# Shaping a minibinder for the RING finger protein 37 U-box

How does a small helical protein grip a surface made largely of loops? This site on the U-box domain of mouse RING finger protein 37 mixes greasy side chains with backbone groups and charged neighbours. A binder has to cover the nonpolar parts without stripping water from polar groups that it cannot pair with.

The target sequence: DVPEEFLDPITLEIMPCPMLLPSGKVIDQSTLEKCNLSEAAWGRVPSDPFTGLAFTPQSQPLPHPSLKARIDRFLLQHSIS

The starting minibinder, 72 residues long: MRAELRRLLDALEGSSDPEAAELARLLEARLLDGRGSVEGVSPHEIKRALERLAERNPAARDFVEFRNRLAQ

This is the structural model for those sequences.
């Protein structure tokens, strides 16, 4: 089975591009983008979807390359294609 | 998004189905608690239970549809 830490906590799909949020949660880049597009439709600024706090220059979502490497390795080991 | 998650969880809890209320508590702990995860309950079990409930519960169906929109 897929390790829980490789799954986006909202969609429960494997994360091709995991992002570390200021809240400490990890979600996929596409999930974050969709959440913030939805918030922009309501006139709100980009924010952490789990806390509701706006991103600041000091507190930004960042790529999580070590987790991505682990996910990529997992997918290779469990898929020939 | 936090507000939308809260609305979906409130609808699930208020649907008067005891299974829905339990899932709402599990999802709240997993998604809205700062560092929370639910010990002893896998995310796959929560996903399957929510999808089964969605067959008969409109609030659960709304949650599944919300999740699916984000997965596309």
């Amino acid at each position: 089975d897929v390790p829980e830490e490789f799954l986006d906590p909202i969609t429960l799909e494997i994360m091709p591009c995991p992002m570390l949020l200021p809240s400490g949660k990890v979600i996929d880049q596409s999930t974050l983008e969709k959440c913030n597009l939805s918030e922009a439709a309501w006139g709100r600024v980009p924010s952490d979807p789990f806390t509701g706090l706006a991103f600041t220059p000091q507190s930004q979502p960042l790529p999580h390359p070590s987790l991505k490497a682990r996910i990529d390795r997992f997918l290779l080991q469990h898929s020939i294609s | 998004m936090r507000a939308e998650l809260r609305r979906l969880l409130d609808a699930l809890e208020g649907s008067s189905d005891p299974e829905a209320a339990e899932l709402a508590r599990l999802l709240e702990a997993r998604l809205l608690d700062g560092r929370g995860s639910v010990e002893g309950v896998s995310p796959h079990e929560i996903k399957r239970a929510l999808e089964r409930l969605a067959e008969r519960n409109p609030a659960a169906r709304d949650f599944v549809e919300f999740r699916n929109r984000l997965a596309q």

All structures and binding effects described here are inferred by computation, not observed in experiments. Each design makes replacements in the current lead, the best-ranked sequence so far, and is compared with it.

## 1. M1N/R2L

The starting binder has no reliably predicted position on the target, so its M1 and R2, at the entrance to helix 1, have no assignable contacts. With M1N/R2L, the design ranks worse. It also lacks a reliable position, leaving no contacts to explain the result. The start remains the current lead.

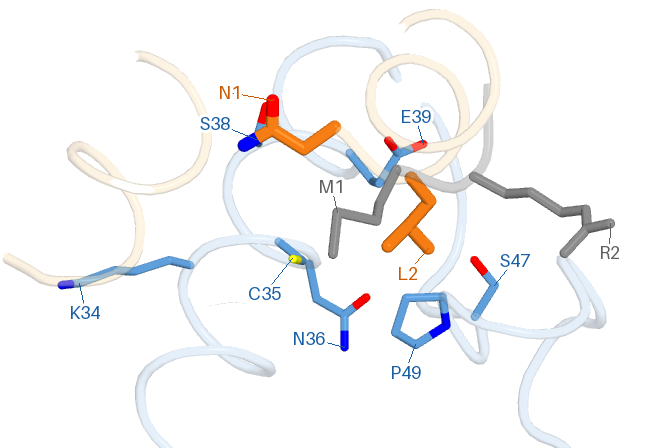
M1N/R2L near target C35, S38, E39 and P49, with old side chains in gray, new ones in orange and target residues in blue. The close-ups each come from a single predicted structure, whose polar contacts are dashed; the description keeps to bonds found in a majority of the models.

## 2. R30H/F66W/L70I

These replacements change binder R30 in helix 2 and F66 and L70 in helix 4, none of which has defined contacts yet. The design comes out far ahead in the prediction and becomes the current lead.

The binder now docks convincingly. Its I70 rests against target T31, K34 and C35, its W66 meets target I10 and C35 and hydrogen-bonds to S38, and its H30 grazes target P9 and L12. A better fit between helix 4 and the target's helix may be responsible, but no single replacement can take the credit.

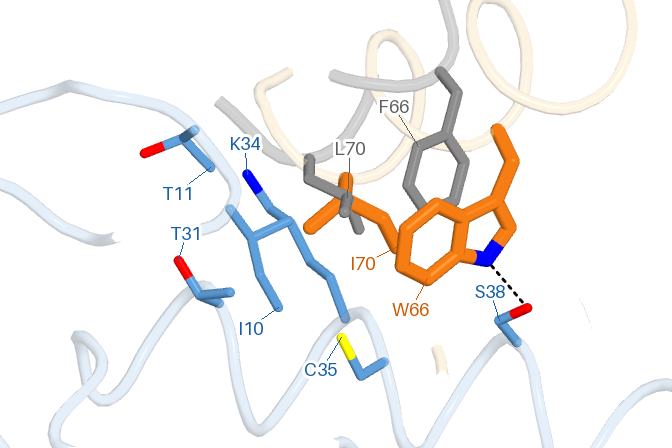
L70I and F66W beside target I10, T31, K34, C35 and S38.

## 3. G36H/S37N/H44L

In a binder loop, G36 brushes target E4 and S37 hydrogen-bonds to it, while H44 in helix 3 lies against target L12. Replacing all three gives a design that is expected to be a much weaker binder. It has no dependable docking position. Losing glycine's flexibility may strain the loop, though the three effects cannot be separated.

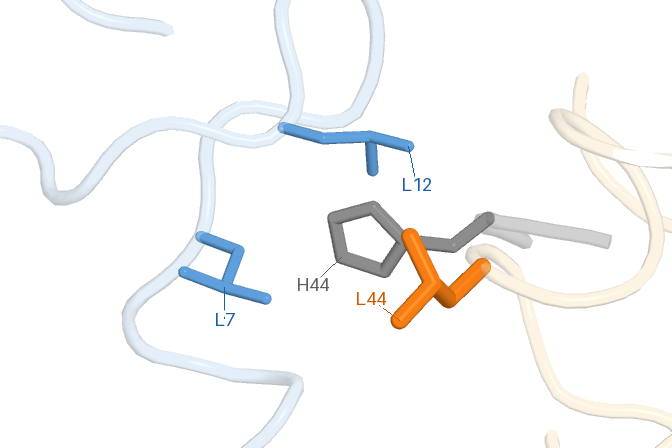
H44L next to target L7 and L12.

## 4. I70E

Binder I70 sits against target T31, K34 and C35, and I70E exchanges its branched hydrocarbon for an acid. The modelled interaction gets weaker.

E70 finds no lasting partner, and the binder shifts. Its R2 leaves target F50 and T51, while new contacts form, including a salt bridge from binder K47 to target E13. The spot probably suits a nonpolar side chain because burying a carboxylate is costly, even near a lysine.

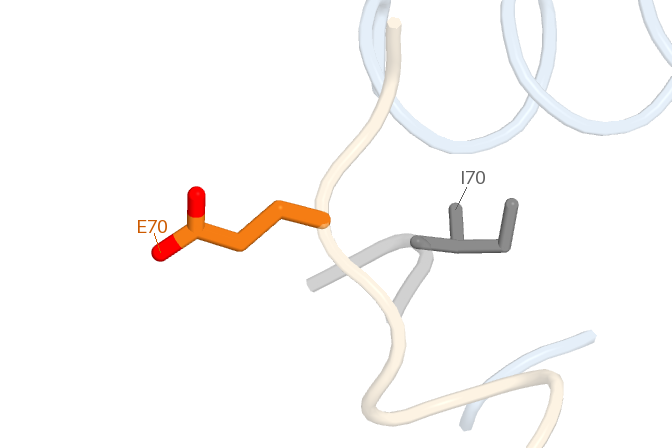
I70E, with the old binder laid onto the new pose and no target residue close enough to draw.

## 5. H30Q/H44F

Binder H30 only skims target P9 and L12, while H44 leans on target L12. With H30Q/H44F, the design is predicted to bind more tightly, and both replacements carry forward.

Q30 keeps a faint contact with target P9, and F44 covers target L7 as well as L12. A phenyl ring plausibly suits these leucines better than a polar imidazole does, although H30Q may also contribute.

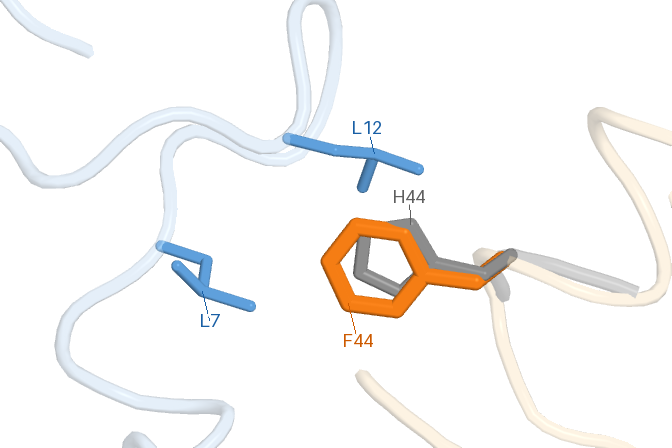
H44F alongside target L7 and L12.

## 6. W66F

Binder W66 contacts target I10 and C35 and hydrogen-bonds to S38. W66F returns this position to its starting residue. The design ranks better and takes over as the current lead.

F66 only grazes target C35 and S38, and binder S37 loses its hydrogen bonds to target E4. In exchange, binder R2 reaches target G52, binder L31 meets target P9, and the backbone of binder D33 hydrogen-bonds to target K25. The smaller ring may let the whole binder settle more favorably, outweighing the local losses.

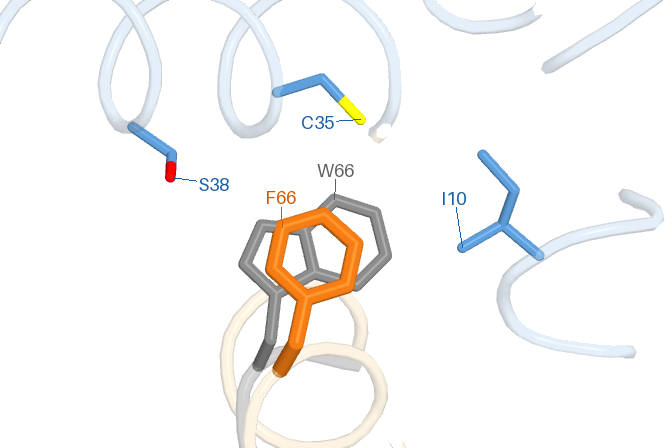
W66F near target I10, C35 and S38.

## 7. R2W/E4N/R67L

Binder R2 lies along target F50, T51 and G52, hydrogen-bonding to the backbone of P49 and F50. Binder E4 sits near the like charge of target E39, and binder R67 hydrogen-bonds to the backbone of target P9 and I10. The triple replacement comes out far behind in the prediction.

W2 keeps the packing but loses the bond to F50, N4 has no steady partner, and L67 scarcely reaches I10. The lost hydrogen bonds probably outweigh any relief of charge repulsion.

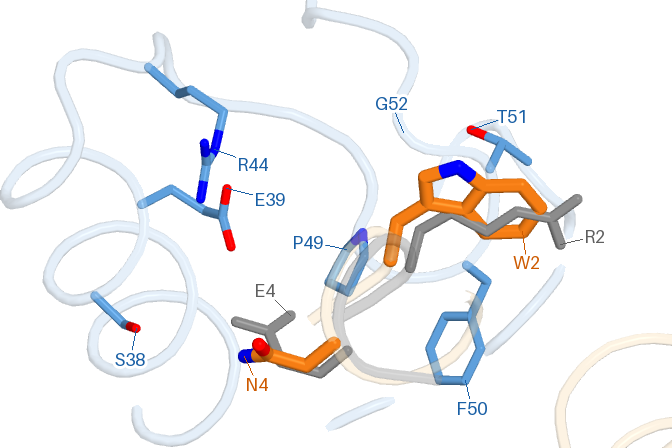
R2W and E4N near target E39, P49, F50, T51 and G52.

## 8. E28R

E28, in binder helix 2, makes no consistent contact with the target, and E28R reverses its charge. The design is predicted to bind much more weakly.

R28 has no stable target contact either. Binder D33 loses its bond to target K25, while binder S37 regains its bonds to target E4. The effect may be indirect, and the contacts do not explain its size.

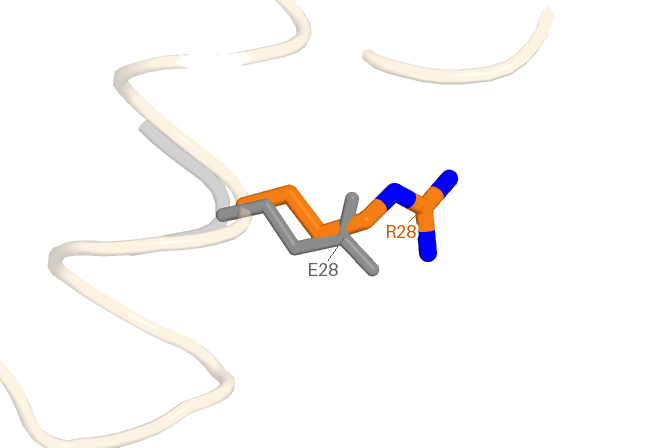
E28R, with no target residue near enough to be shown.

## 9. M1L/E4R/R67A

Binder M1 nestles against target I10, P49 and F50, with its backbone bonded to target E39. Binder E4 is near that same glutamate, and R67 holds the target backbone at P9 and I10. With all three replaced, the design ranks far worse and cannot be placed reliably. E4R could in principle attract E39, but any such benefit seems too small to offset the other changes.

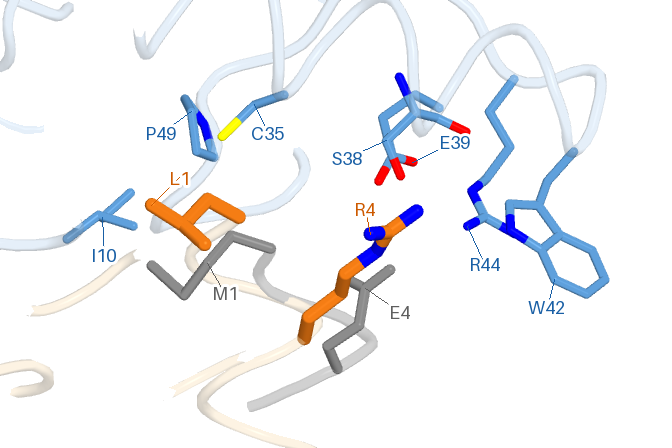
M1L and E4R, with the variant laid onto the earlier design's pose, near target I10, E39, W42 and P49.

## 10. G34E/P43I/F44W

Binder G34 lightly touches target K25. In helix 3, P43 rests on target E4 and L12, and F44 on target L7 and L12. The modelled interaction gets much weaker with these three larger residues, and no clear binding arrangement remains. Crowding around the leucines or a distorted binder loop could each be the cause.

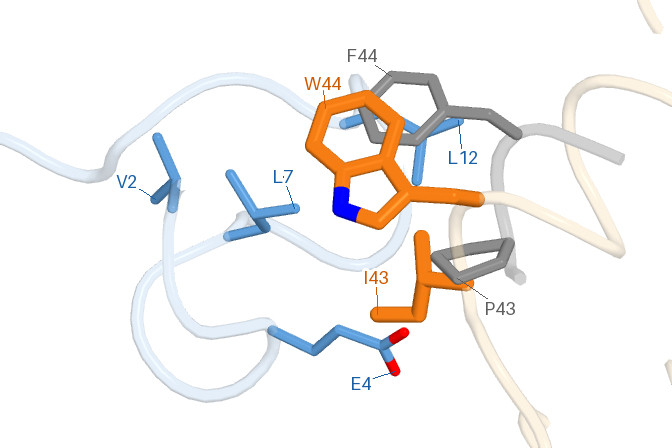
P43I and F44W beside target V2, E4, L7 and L12.

## 11. I46L/A71L

Binder I46, in helix 3, has no regular target partner, whereas A71, in helix 4, sits against target T11. Changing both to leucine puts the design far behind in the prediction, with its docking uncertain. Leucine may be too large for the space beside T11, or I46L may disturb the binder's own packing.

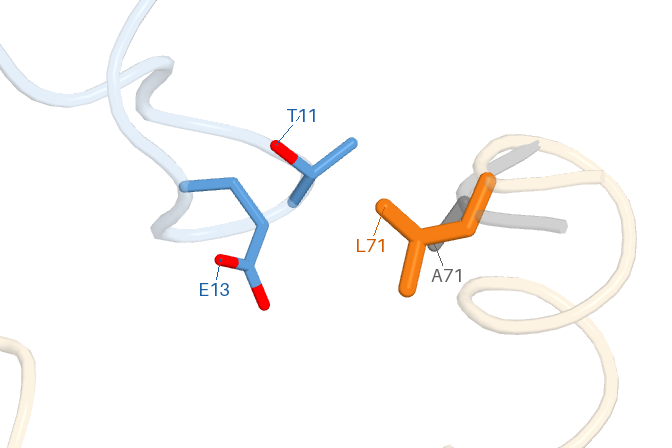
A71L near target T11 and E13.

## 12. R67M

Binder R67 lies against target I10 and hydrogen-bonds to the backbone of P9 and I10. R67M substitutes another long, flexible side chain. The result is expected to be a far weaker binder, and it has no well-defined position on the target. Methionine cannot donate hydrogen bonds from its side chain, so this single replacement suggests that arginine's polar tip is important.

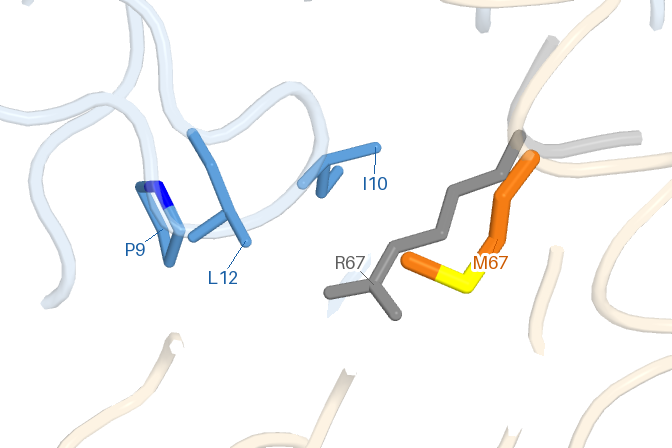
R67M next to target P9, I10 and L12.

## 13. M1Y

M1Y puts an aromatic ring where the binder's methionine contacts target I10, P49 and F50. The design ranks much worse, and the prediction no longer settles on a placement. Methionine can bend to fit among nonpolar neighbours, whereas tyrosine's rigid ring and hydroxyl probably fit this space poorly.

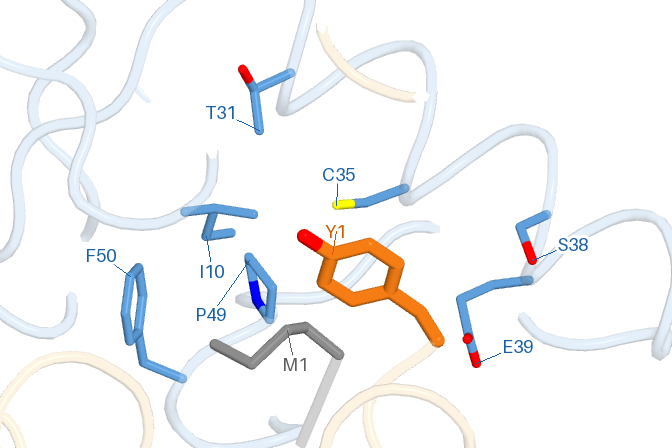
M1Y among target I10, C35, E39, P49 and F50.

## 14. G36L

Binder G36 makes only glancing contact with target E4 and K25, and G36L gives it a sizeable nonpolar side chain. Binding is predicted to be much weaker.

L36 does press against target E4 and P9, but binder R2, L31 and D33 lose their respective contacts with target G52, P9 and K25. The loop may need glycine's small size or flexibility for the rest of the binder to sit well.

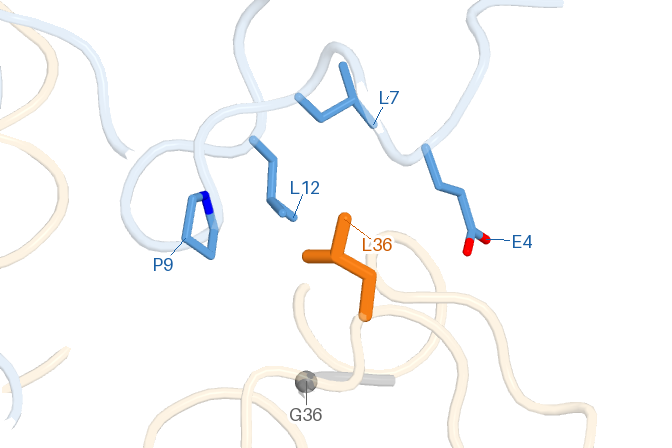
G36L, with the old binder laid onto the new pose, near target E4, L7, P9 and L12.

## 15. R67P

R67P places proline in helix 4, where the binder's arginine bonds to the backbone of target P9 and I10. This design falls far behind in the prediction and has no trustworthy docking position. Like methionine, proline cannot supply those hydrogen bonds, and it may also kink the helix.

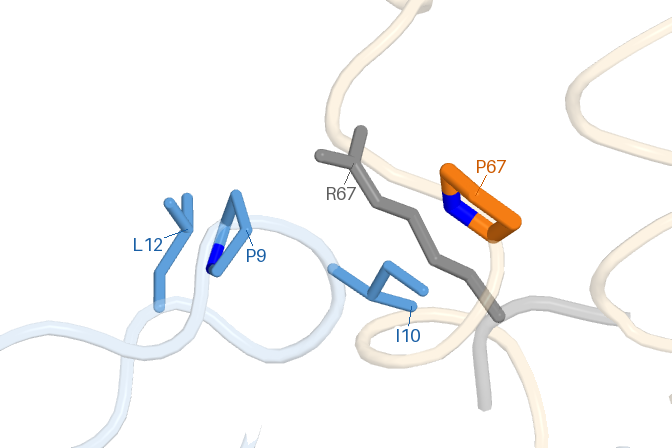
R67P beside target P9, I10 and L12.

## 16. P43Y

Binder P43 lies against target E4 and L12 near the start of helix 3. With tyrosine there, the modelled interaction becomes much weaker.

Y43 keeps both partners, adds target P9 and makes a backbone hydrogen bond to target E4. Yet the same R2, L31 and D33 contacts disappear as with G36L. Compact proline probably allows a better overall fit than the larger ring does.

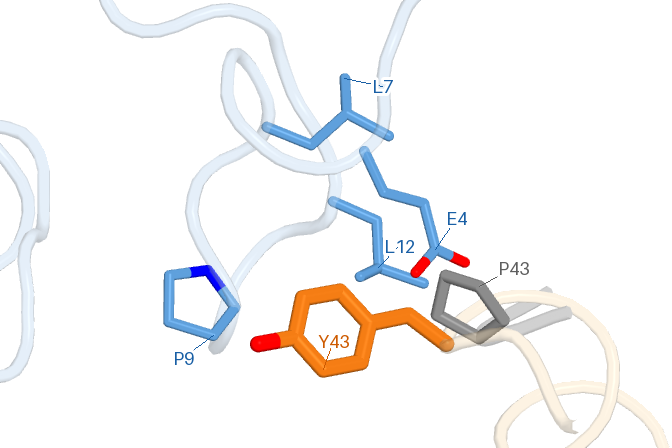
P43Y near target E4, L7, P9 and L12.

## 17. E28K/I70V

Binder E28 has no steady target partner, while I70 fits against target I10, T31, K34 and C35. E28K/I70V ranks far worse.

K28 likewise lacks a partner. V70 contacts target I10, T11 and T31 and bonds through its backbone to K34, but no longer packs against C35. Binder R2 also loses target G52, and binder D33 its bond to target K25. Valine may be too short, but E28R suggests that the charge reversal could account for the drop by itself.

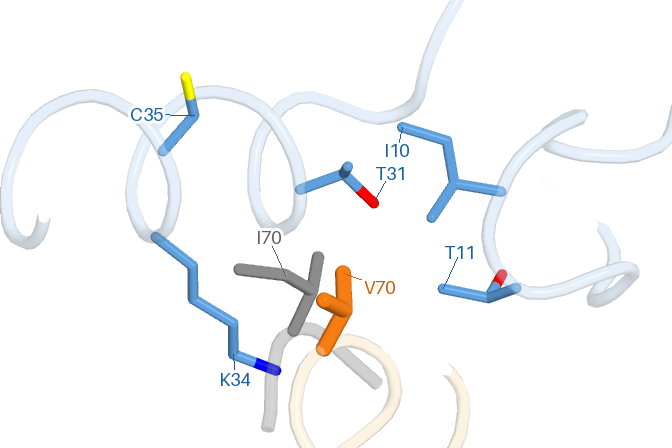
I70V alongside target I10, T11, T31, K34 and C35.

## 18. D33E

Binder D33 hydrogen-bonds to target K25 through its backbone. D33E keeps the charge and lengthens the side chain by one carbon. The design is expected to be a weaker binder.

E33 merely brushes K25, and binder R2 slips off target G52. Since the lost bond came from the backbone, aspartate may help by shaping the loop.

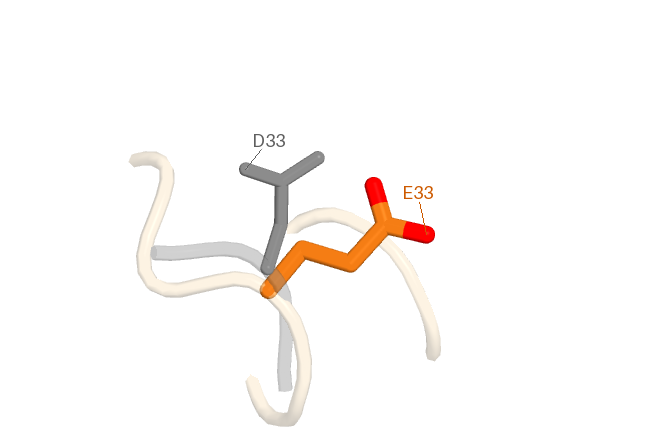
D33E, with no target residue within drawing range.

## What this target wants from a binder

Design 6 is the best overall and ranks far better than the start, with a confidently predicted interface. It differs from the starting binder by R30Q/H44F/L70I.

Its sequence: MRAELRRLLDALEGSSDPEAAELARLLEAQLLDGRGSVEGVSPFEIKRALERLAERNPAARDFVEFRNRIAQ

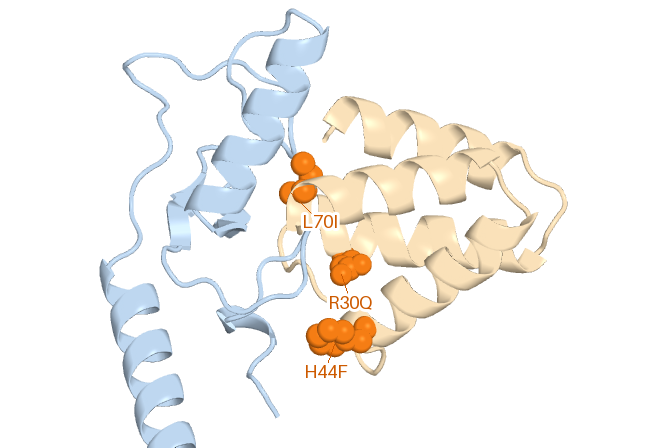
The whole final complex, with the target in pale blue, the binder in pale orange and side chains that differ from the start as orange spheres.

The predictions favor nonpolar side chains sized to their places: flexible M1 against target I10, P49 and F50; aromatic F44 over target L7 and L12; and branched I70 against target I10, T31, K34 and C35. Binder L31 and K47 add packing on target P9 and L12 respectively, with compact P43 and A71 completing the fit. The case for F44 and A71 is less direct, since neither position is changed alone.

They also favor hydrogen bonds to the backbone of the target's loops, from binder R67 to P9 and I10 and, with less direct support, from binder R2 to P49 and F50. The binder's own loop fares best with glycine at 36 and aspartate at 33, whose backbone reaches target K25.

The changes they disfavor are removing arginine from binder position 67, putting an acid at 70, adding bulk at 1, 36 or 43, and placing a positive charge at 28. In these models, an extra local contact is a poor trade when it unsettles the rest of the interface.